A minibinder against DcuR

The surface we are looking at is a mostly helical patch, bordered by loops, on the DNA-binding transcriptional activator DcuR from Arenibacter. A minibinder of 93 residues is designed to cover it. Every structure and every verdict on binding here is a computed prediction, not a measurement.

Here is the target: MTYRLLQIDDDPVILFLHDKLLSKYTNSKIGQFENGKLVLDYILQNKDPNKHFMLLLDINMPVMNGWEFMDEISNYELKNNIKAIILTSSADNTDLKKSKTYPNVVNYIQKPLTREKIEKIPLLMKYLELTE

And here is the starting binder: SIPVEKAKELVKEVEATPASELNVREVLKGFMNIMIAVEKEAGDDEELAYKRFQEVFAHFDEVYKANKAKGQSKDFIDEFEANLNAFKEILLN

Predicted starting complex, target first:
């Protein structure tokens, strides 16, 4: 079993900040992707029943947004290997309600990530400890 | 340091702009792009990066104080302060 944590966000500021923060919990490099298409291609190239991915997934991205990505996963029998935490800049409940319609979405967090937000999610802490 | 000089320029721009015309997200984005530039120019020199982050954060504090003194909206001040504190925790601690 291998575990990978990936960041998907088109904002280079968010990727930079979250990489600095998450690197306090792991010595492994955390994958970064600027849209849903790039991360989908990566996952498909690394498709394996023993590989598990946790995604820190922004919604508003060019090319393929976060919802389009989540919809595409269902086409590829990847739902057992992929878990997502939705990251949003919005306080709006619309995205929260939509996130609950996806069984692979395990949490929903308003950006930015903080130490407190990370430590409240045991599954994310597990992936940080186990990521290779 | 080019990123530190850019931080000074951003402070001057914010000071010259009426409070009602400032967008908190754009100001925060400007400072964060400066911090990315610090990381790039410092490379693997963690001590230099830390020193430059401290210098840039001093200018962040100036912007915060200036906007409070101008009577900037509570929503702007609260969002700016929350992000300032989060960035400091990530980059200085």
């Amino acid at each position: 079993m291998t575990y990978r944590l990936l960041q998907i966000d088109d904002d280079p500021v968010i990727l930079f900040l979250h990489d600095k923060l998450l690197s306090k919990y792991t010595n492994s490099k955390i994958g970064q992707f600027e849209n849903g298409k790039l991360v989908l291609d990566y996952i498909l190239q690394n498709k394996d029943p023993n590989k598990h991915f946790m995604l820190l997934l922004d919604i508003n991205m060019p090319v393929m947004n976060g919802w389009e990505f989540m919809d595409e996963i269902s086409n590829y029998e990847l739902k057992n290997n992929i878990k997502a935490i939705i990251l949003t800049s919005s306080a709006d409940n619309t995205d929260l309600k939509k996130s609950k319609t996806y069984p692979n979405v395990v949490n929903y967090i308003q950006k930015p990530l903080t130490r407190e937000k990370i430590e409240k999610i045991p599954l994310l802490m597990k992936y940080l400890e186990l990521t290779e | 340091s080019i990123p530190v000089e850019k931080a000074k320029e951003l402070v001057k721009e914010v000071e010259a702009t009426p409070a009602s015309e400032l967008n908190v997200r754009e100001v925060l984005k400007g400072f964060m792009n400066i911090m990315i530039a610090v990381e790039k120019e410092a490379g693997d020199d963690e001590e230099l990066a830390y020193k430059r982050f401290q210098e840039v954060f001093a200018h962040f504090d100036e912007v915060y104080k200036a906007n409070k003194a101008k009577g900037q909206s509570k929503d702007f001040i609260d969002e700016f302060e929350a992000n300032l504190n989060a960035f400091k925790e990530i980059l200085l601690n």

Each variant is made from the best design so far, the current lead, and compared with it. Mutations are always in the binder. We begin with a design that cannot be placed on the target with confidence.

1. After mutating isoleucine 36 to alanine and isoleucine 90 to leucine, the binder is predicted to bind more loosely. The positions lie in helices 2 and 4, respectively. Neither design has a reliable pose, so contacts cannot explain the loss, and we keep the starting design.

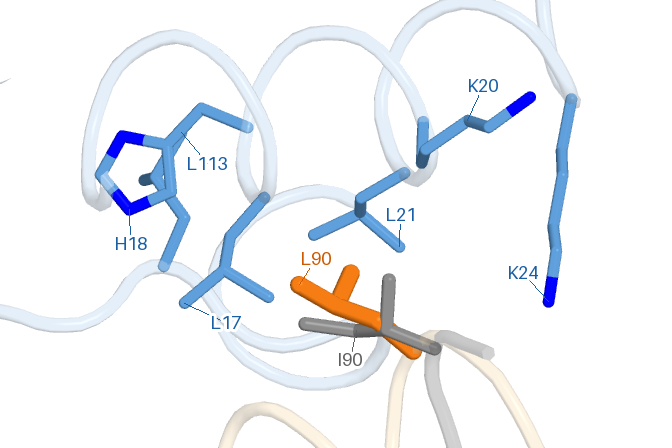
Binder Ile90 to Leu near target Leu17, Lys20 and Leu21, with the old side chain gray, the new one orange and target residues blue. Each close-up shows one of several predicted models, with close polar atoms joined by dashes; the text follows the consensus of the predictions, so the two can differ.

2. The predicted effect on binding of glutamate 21 to aspartate, with isoleucine 90 to glutamate, is negative. One mutation shortens an acidic loop residue, and the other puts a charge in place of a hydrophobic side chain. Without a trustworthy pose we cannot say which matters, and both are dropped.

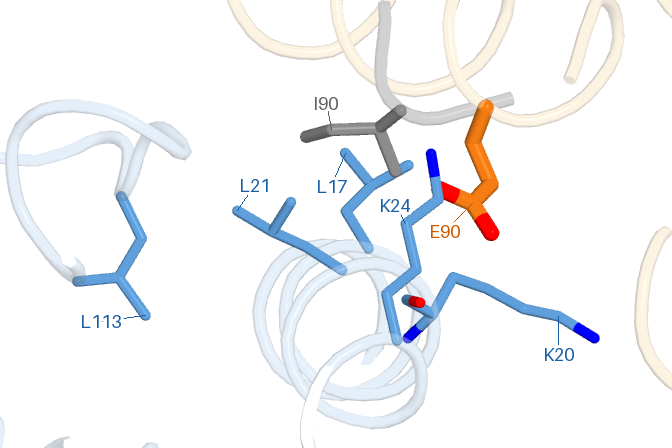
Binder Ile90 to Glu, with target Leu17, Lys20, Leu21 and Lys24.

3. Consider alanine 86 to methionine, which is expected to improve binding. The binder now takes up a definite position, with Met86, in helix 4, resting against target Pro112. The longer nonpolar side chain plausibly gives this design a foothold on that loop. This becomes the current lead.

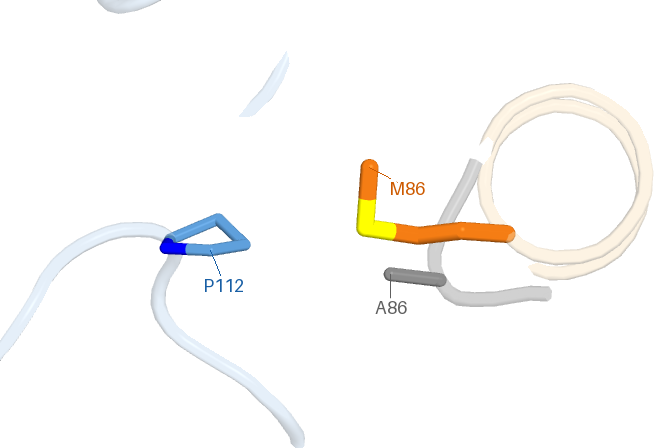
Binder Ala86 to Met, beside target Pro112.

4. After changing isoleucine 36 to tryptophan, predicted binding is looser. In the current lead, Ile36 reaches from helix 2 to target Phe16, but with tryptophan the pose becomes uncertain. The large indole may not fit beside that ring, and isoleucine stays.

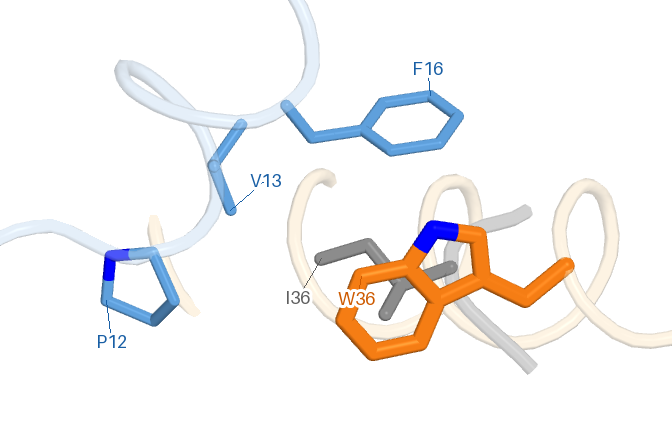
Binder Ile36 to Trp, with target Pro12, Val13 and Phe16.

5. The computed effect of phenylalanine 53 to histidine is negative. Phe53, in helix 3, has no consistent contact with the target, yet the variant loses its defined pose. Perhaps a more polar ring unsettles the binder's own fold, though the contacts cannot tell us. We keep phenylalanine.

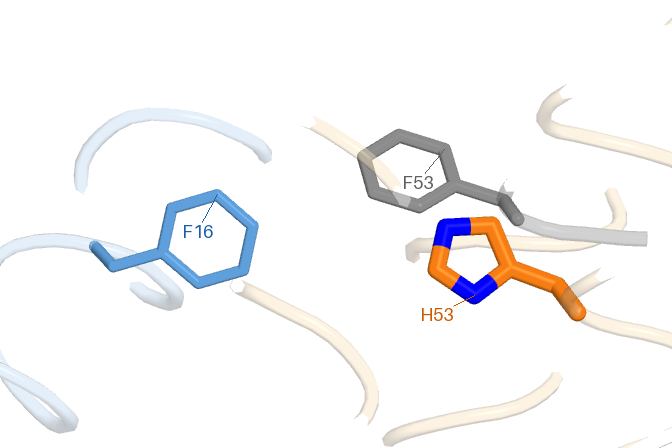
Binder Phe53 to His, with target Phe16.

6. Consider isoleucine 36 to leucine, which leaves predicted binding about the same. Leucine still meets target Phe16, although binder Met32 and Met35 lose touch with that ring. The site seems to accept a similarly sized aliphatic group more readily than tryptophan. The current lead stands.

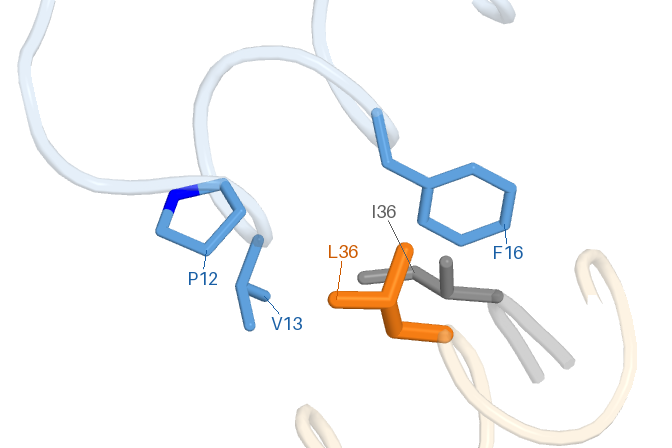
Binder Ile36 to Leu, with target Pro12, Val13 and Phe16.

7. After mutating glutamate 39 to phenylalanine and asparagine 93 to serine, the binder is expected to hold more loosely. Glu39, in helix 2, lies against target Phe16 and Lys20 and forms a salt bridge with the lysine, while the binder's terminal Asn93 only grazes target Lys24. The variant has no dependable pose. Losing the charge pair is a likely cause, though it is not isolated, and neither mutation is kept.

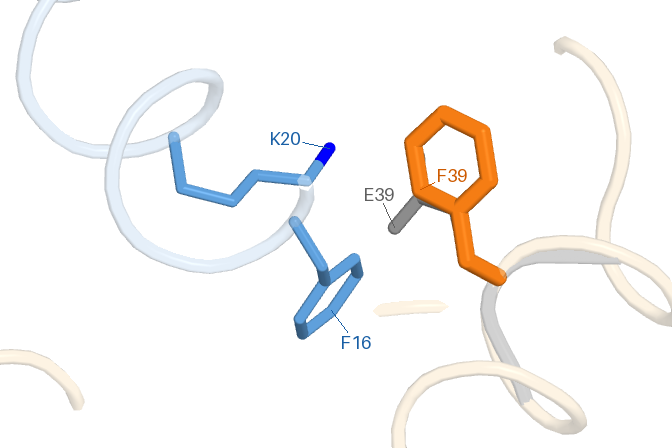
Binder Glu39 to Phe, overlaid on the earlier design's pose, with target Phe16 and Lys20.

8. The predicted effect of phenylalanine 87 to glutamate, with glutamate 89 to tryptophan, is strongly negative. In helix 4 of the current lead, Phe87 presses on target Leu17, and Glu89 brushes target Lys24 and Arg115. The variant cannot be placed reliably. A charge against leucine is probably costly, and the bulky tryptophan may add to that. Both are discarded.

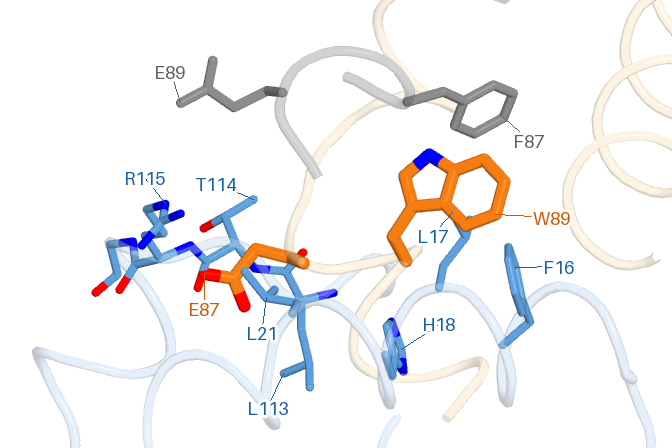
Binder Phe87 to Glu and Glu89 to Trp, overlaid on the earlier design's pose, with target Leu17, Leu21 and Arg115.

9. Consider phenylalanine 87 to methionine with leucine 91 to phenylalanine, which greatly improves predicted binding. Both helix 4 positions keep their partners: target Leu17 for Met87, and target Phe16 and Lys20 for Phe91. Binder Leu28 gains target Val13, and binder Met86 gains target His18. Against that, binder Ile90 loses target Lys20, and binder Glu79 approaches the similarly charged target Asp11. The new ring may cover its partners more fully, but the credit belongs to the pair, and both enter the current lead.

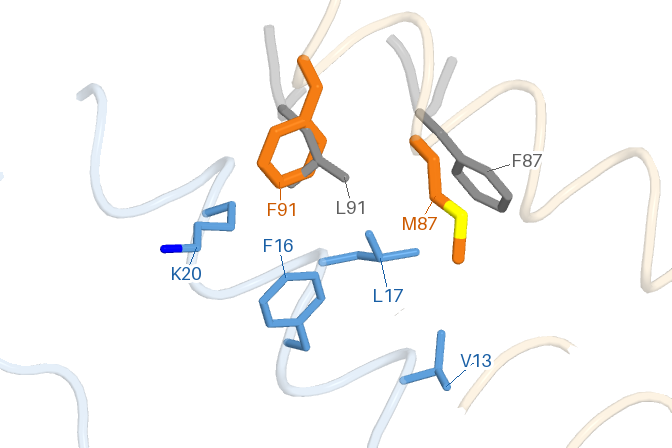
Binder Leu91 to Phe and Phe87 to Met, with target Val13, Phe16, Leu17 and Lys20.

10. After changing methionine 35 to valine and methionine 87 back to phenylalanine, the binder is predicted to bind tighter. Val35, in helix 2, still reaches target Phe16. Where Met87 meets only target Leu17, the restored ring spans target Val13, Phe16 and Leu17, and binder Ile90 regains target Lys20. Broader hydrophobic coverage may explain the gain, although valine could contribute too. We carry both forward.

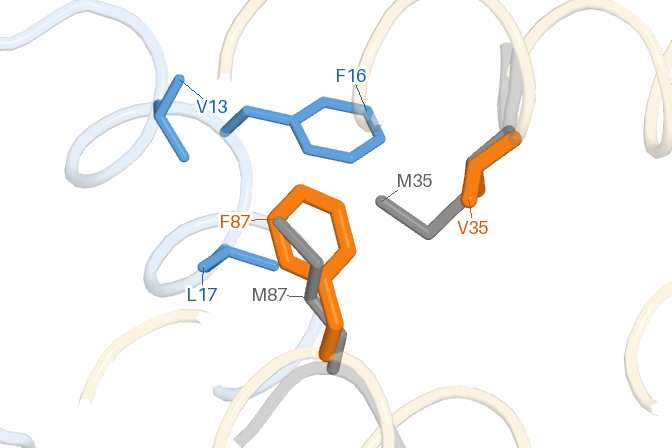
Binder Met87 to Phe and Met35 to Val, with target Val13, Phe16 and Leu17.

11. The computed effect of arginine 25 to lysine, with methionine 86 back to alanine, is positive. Arg25, in helix 2, forms salt bridges with target Asp10 and Asp11, and lysine keeps only the latter. Met86 by now lies against target Leu17, His18 and Leu21, whereas alanine meets target Pro112. Binder Glu89 gains a hydrogen bond to the backbone of target Arg115, and binder Ile90 reaches target Leu21. Methionine helps the starting design, but in this remodelled interface a small residue may let helix 4 settle better. The pair joins the current lead.

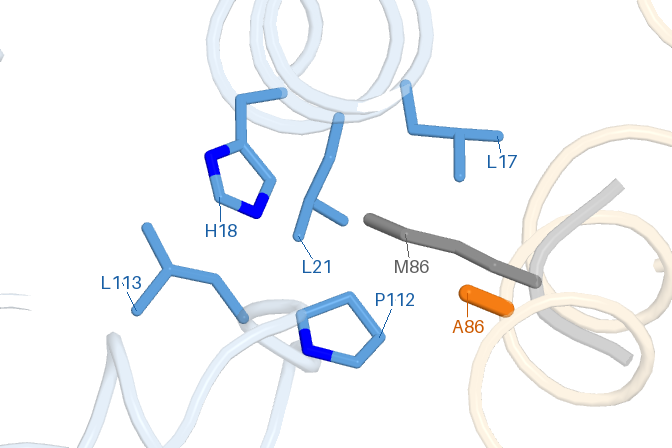
Binder Met86 to Ala, with target Leu17, His18, Leu21 and Pro112.

12. Consider glutamate 5 to lysine with isoleucine 34 to threonine, which is expected to leave binding alone. These positions, in helices 1 and 2, make no lasting contact with the target before or after, which probably explains the tolerance. Neither mutation is adopted.

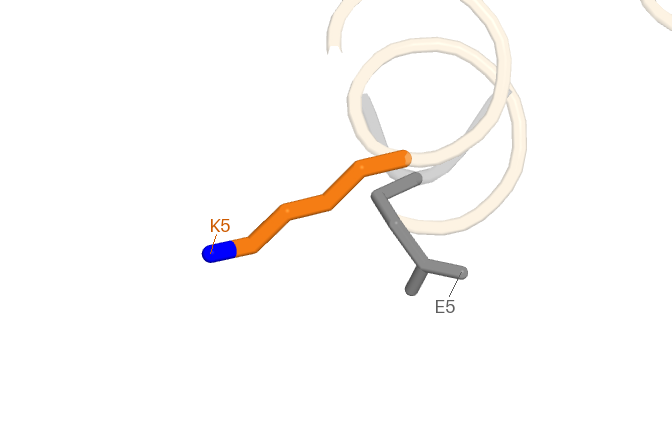
Binder Glu5 to Lys, with no target residue near enough to draw.

13. After mutating glutamate 89 to glutamine, the binder is predicted to bind much as before. The hydrogen bond to the backbone of target Arg115 survives. Glutamine trades contact with target Thr114 for contact with Arg115 and a hydrogen bond to target Glu116, while binder Asn83 meets target Pro112. These new contacts bring no clear benefit, so glutamate stays.

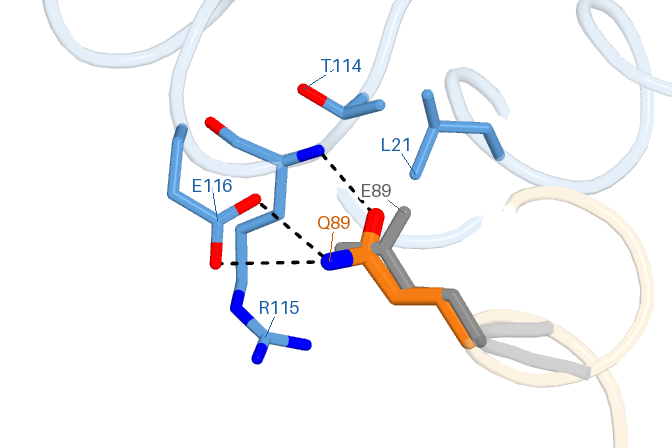
Binder Glu89 to Gln, with target Thr114, Arg115 and Glu116.

14. The effect of methionine 32 to valine, with phenylalanine 87 to isoleucine, on predicted binding is strongly negative. Val32, in helix 2, keeps target Val13 and Phe16 but loses Pro12, and Ile87 retains only target Leu17. Binder Val35 also leaves target Phe16, and binder Glu89 loses its hydrogen bond. The shorter, branched side chains seem unable, as a pair, to cover the patch. The current lead holds.

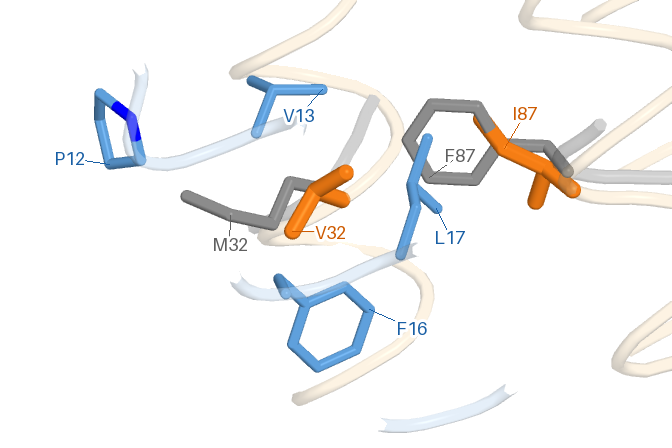
Binder Met32 to Val and Phe87 to Ile, with target Pro12, Val13, Phe16 and Leu17.

15. Consider isoleucine 90 to tyrosine, which makes predicted binding far worse. Ile90 nestles among target Leu17, Lys20 and Leu21, and its backbone hydrogen-bonds to target Lys24. Tyrosine keeps the leucines and bonds to the backbone of target Leu113, but loses both lysines. The long polar ring apparently suits this hollow poorly, so we keep isoleucine.

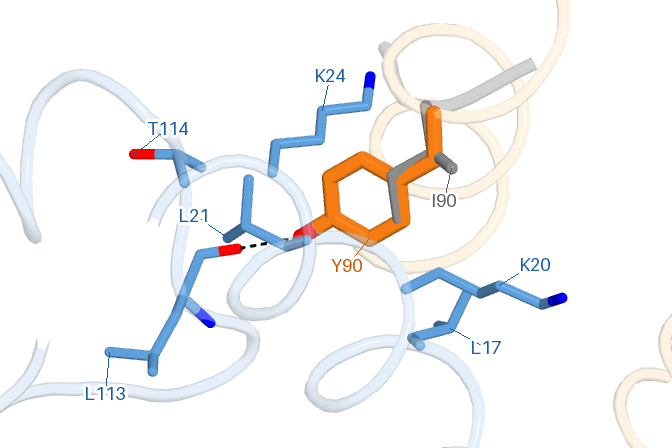
Binder Ile90 to Tyr, with target Leu17, Lys20, Leu21, Lys24 and Leu113.

16. After changing asparagine 83 to isoleucine and isoleucine 90 to glutamate, modelled binding is looser. In helix 4, Ile83 turns a glancing contact with target Pro112 into a firmer one. Glu90 keeps target Lys20 and forms a salt bridge with target Lys24, but gives up Leu17 and Leu21. Binder Lys29 gains target Pro12, while binder Glu89 loses its hydrogen bond. The new charge pair probably fails to repay the lost hydrophobic contact, and both mutations are dropped.

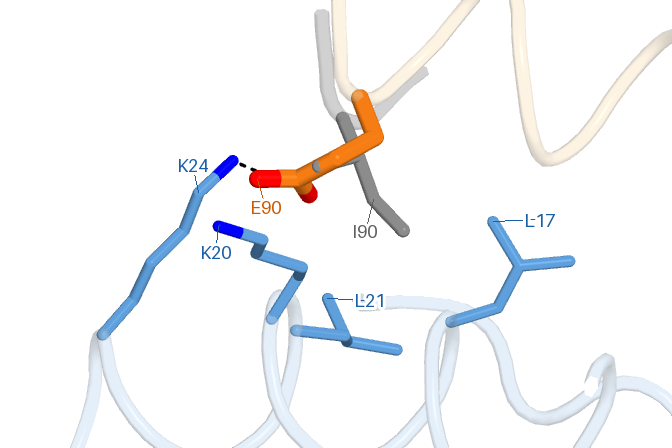
Binder Ile90 to Glu, among target Leu17, Lys20, Leu21 and Lys24.

17. The predicted effect of phenylalanine 87 to tyrosine is strongly negative. With just a hydroxyl added, the ring leaves target Val13 and Phe16, keeping only Leu17, and the whole binder shifts. Binder Met32 and Phe91 pick up target Leu17, but the binder's Lys25, Leu28 and Met32 lose target Asp11, Val13 and Pro12, respectively. Presumably this nonpolar site cannot accommodate the hydroxyl. Phenylalanine stays.

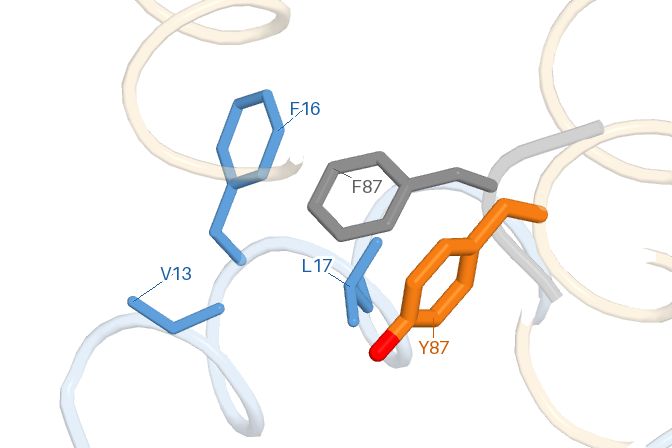
Binder Phe87 to Tyr, with target Val13, Phe16 and Leu17.

18. Consider alanine 58 to lysine with asparagine 67 to leucine, which leaves computed binding essentially unchanged. Both sit in helix 3, and neither the old nor the new side chains steadily engage the target, which fits the result. The current lead is retained.

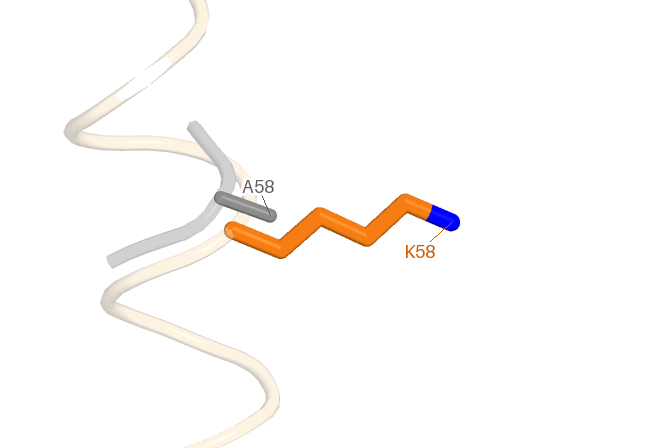
Binder Ala58 to Lys, with no target residue close enough to show.

19. After mutating alanine 19 to lysine and lysine 29 to leucine, the binder is expected to bind about as before. Position 19, in a loop, has no regular target partner either way. In helix 2, Leu29 rests on target Val13, which lysine only skims, but that seems to add little. Neither is kept.

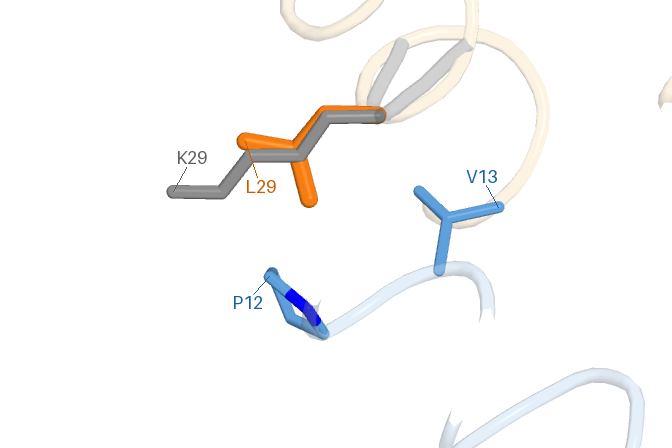
Binder Lys29 to Leu, with target Pro12 and Val13.

The best design overall is therefore variant 11: SIPVEKAKELVKEVEATPASELNVKEVLKGFMNIVIAVEKEAGDDEELAYKRFQEVFAHFDEVYKANKAKGQSKDFIDEFEANLNAFKEIFLN

It differs from the start by arginine 25 to lysine, methionine 35 to valine and leucine 91 to phenylalanine. It is predicted to bind far better, through a confidently modelled interface.

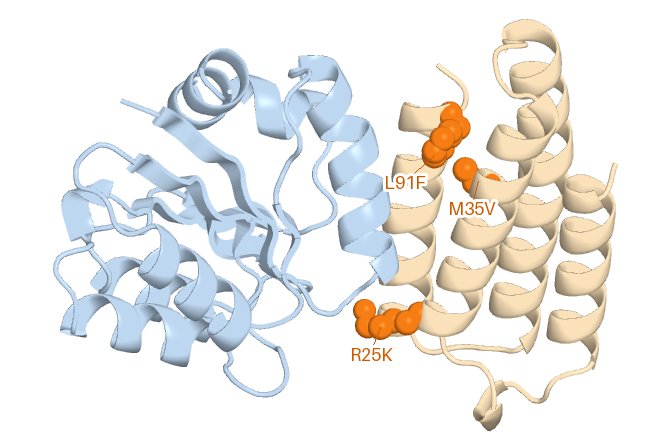
The final complex, with the target pale blue, the binder pale orange and the side chains that differ from the start as orange spheres.

So what does this target want? The predictions favor a close hydrophobic fit around target Val13, Phe16 and Leu17, supplied by binder helices 2 and 4. Helix 2 offers the nonpolar Leu28, Met32, Val35 and Ile36, with leucine tolerated at 36. Helix 4 offers phenylalanines at 87 and 91, and an isoleucine at 90 that also reaches target Lys20 and Leu21. In that setting, small alanines at binder positions 82 and 86 suit target Pro112.

Around the edge, the favored design pairs binder Lys25 with target Asp11 and binder Glu39 with target Lys20. Either glutamate or glutamine at binder position 89 can bond to the backbone of target Arg115.

In the binder, the predictions argue against tryptophan at 36, histidine at 53 and especially tyrosine at 87 or 90. With less certainty, because the mutations come in pairs, they also disfavor glutamate at 87 or 90, shortening 32 and 87 together, and removing the charge at 39. Extra contacts at the rim bring little predicted gain, so the hydrophobic center deserves attention first.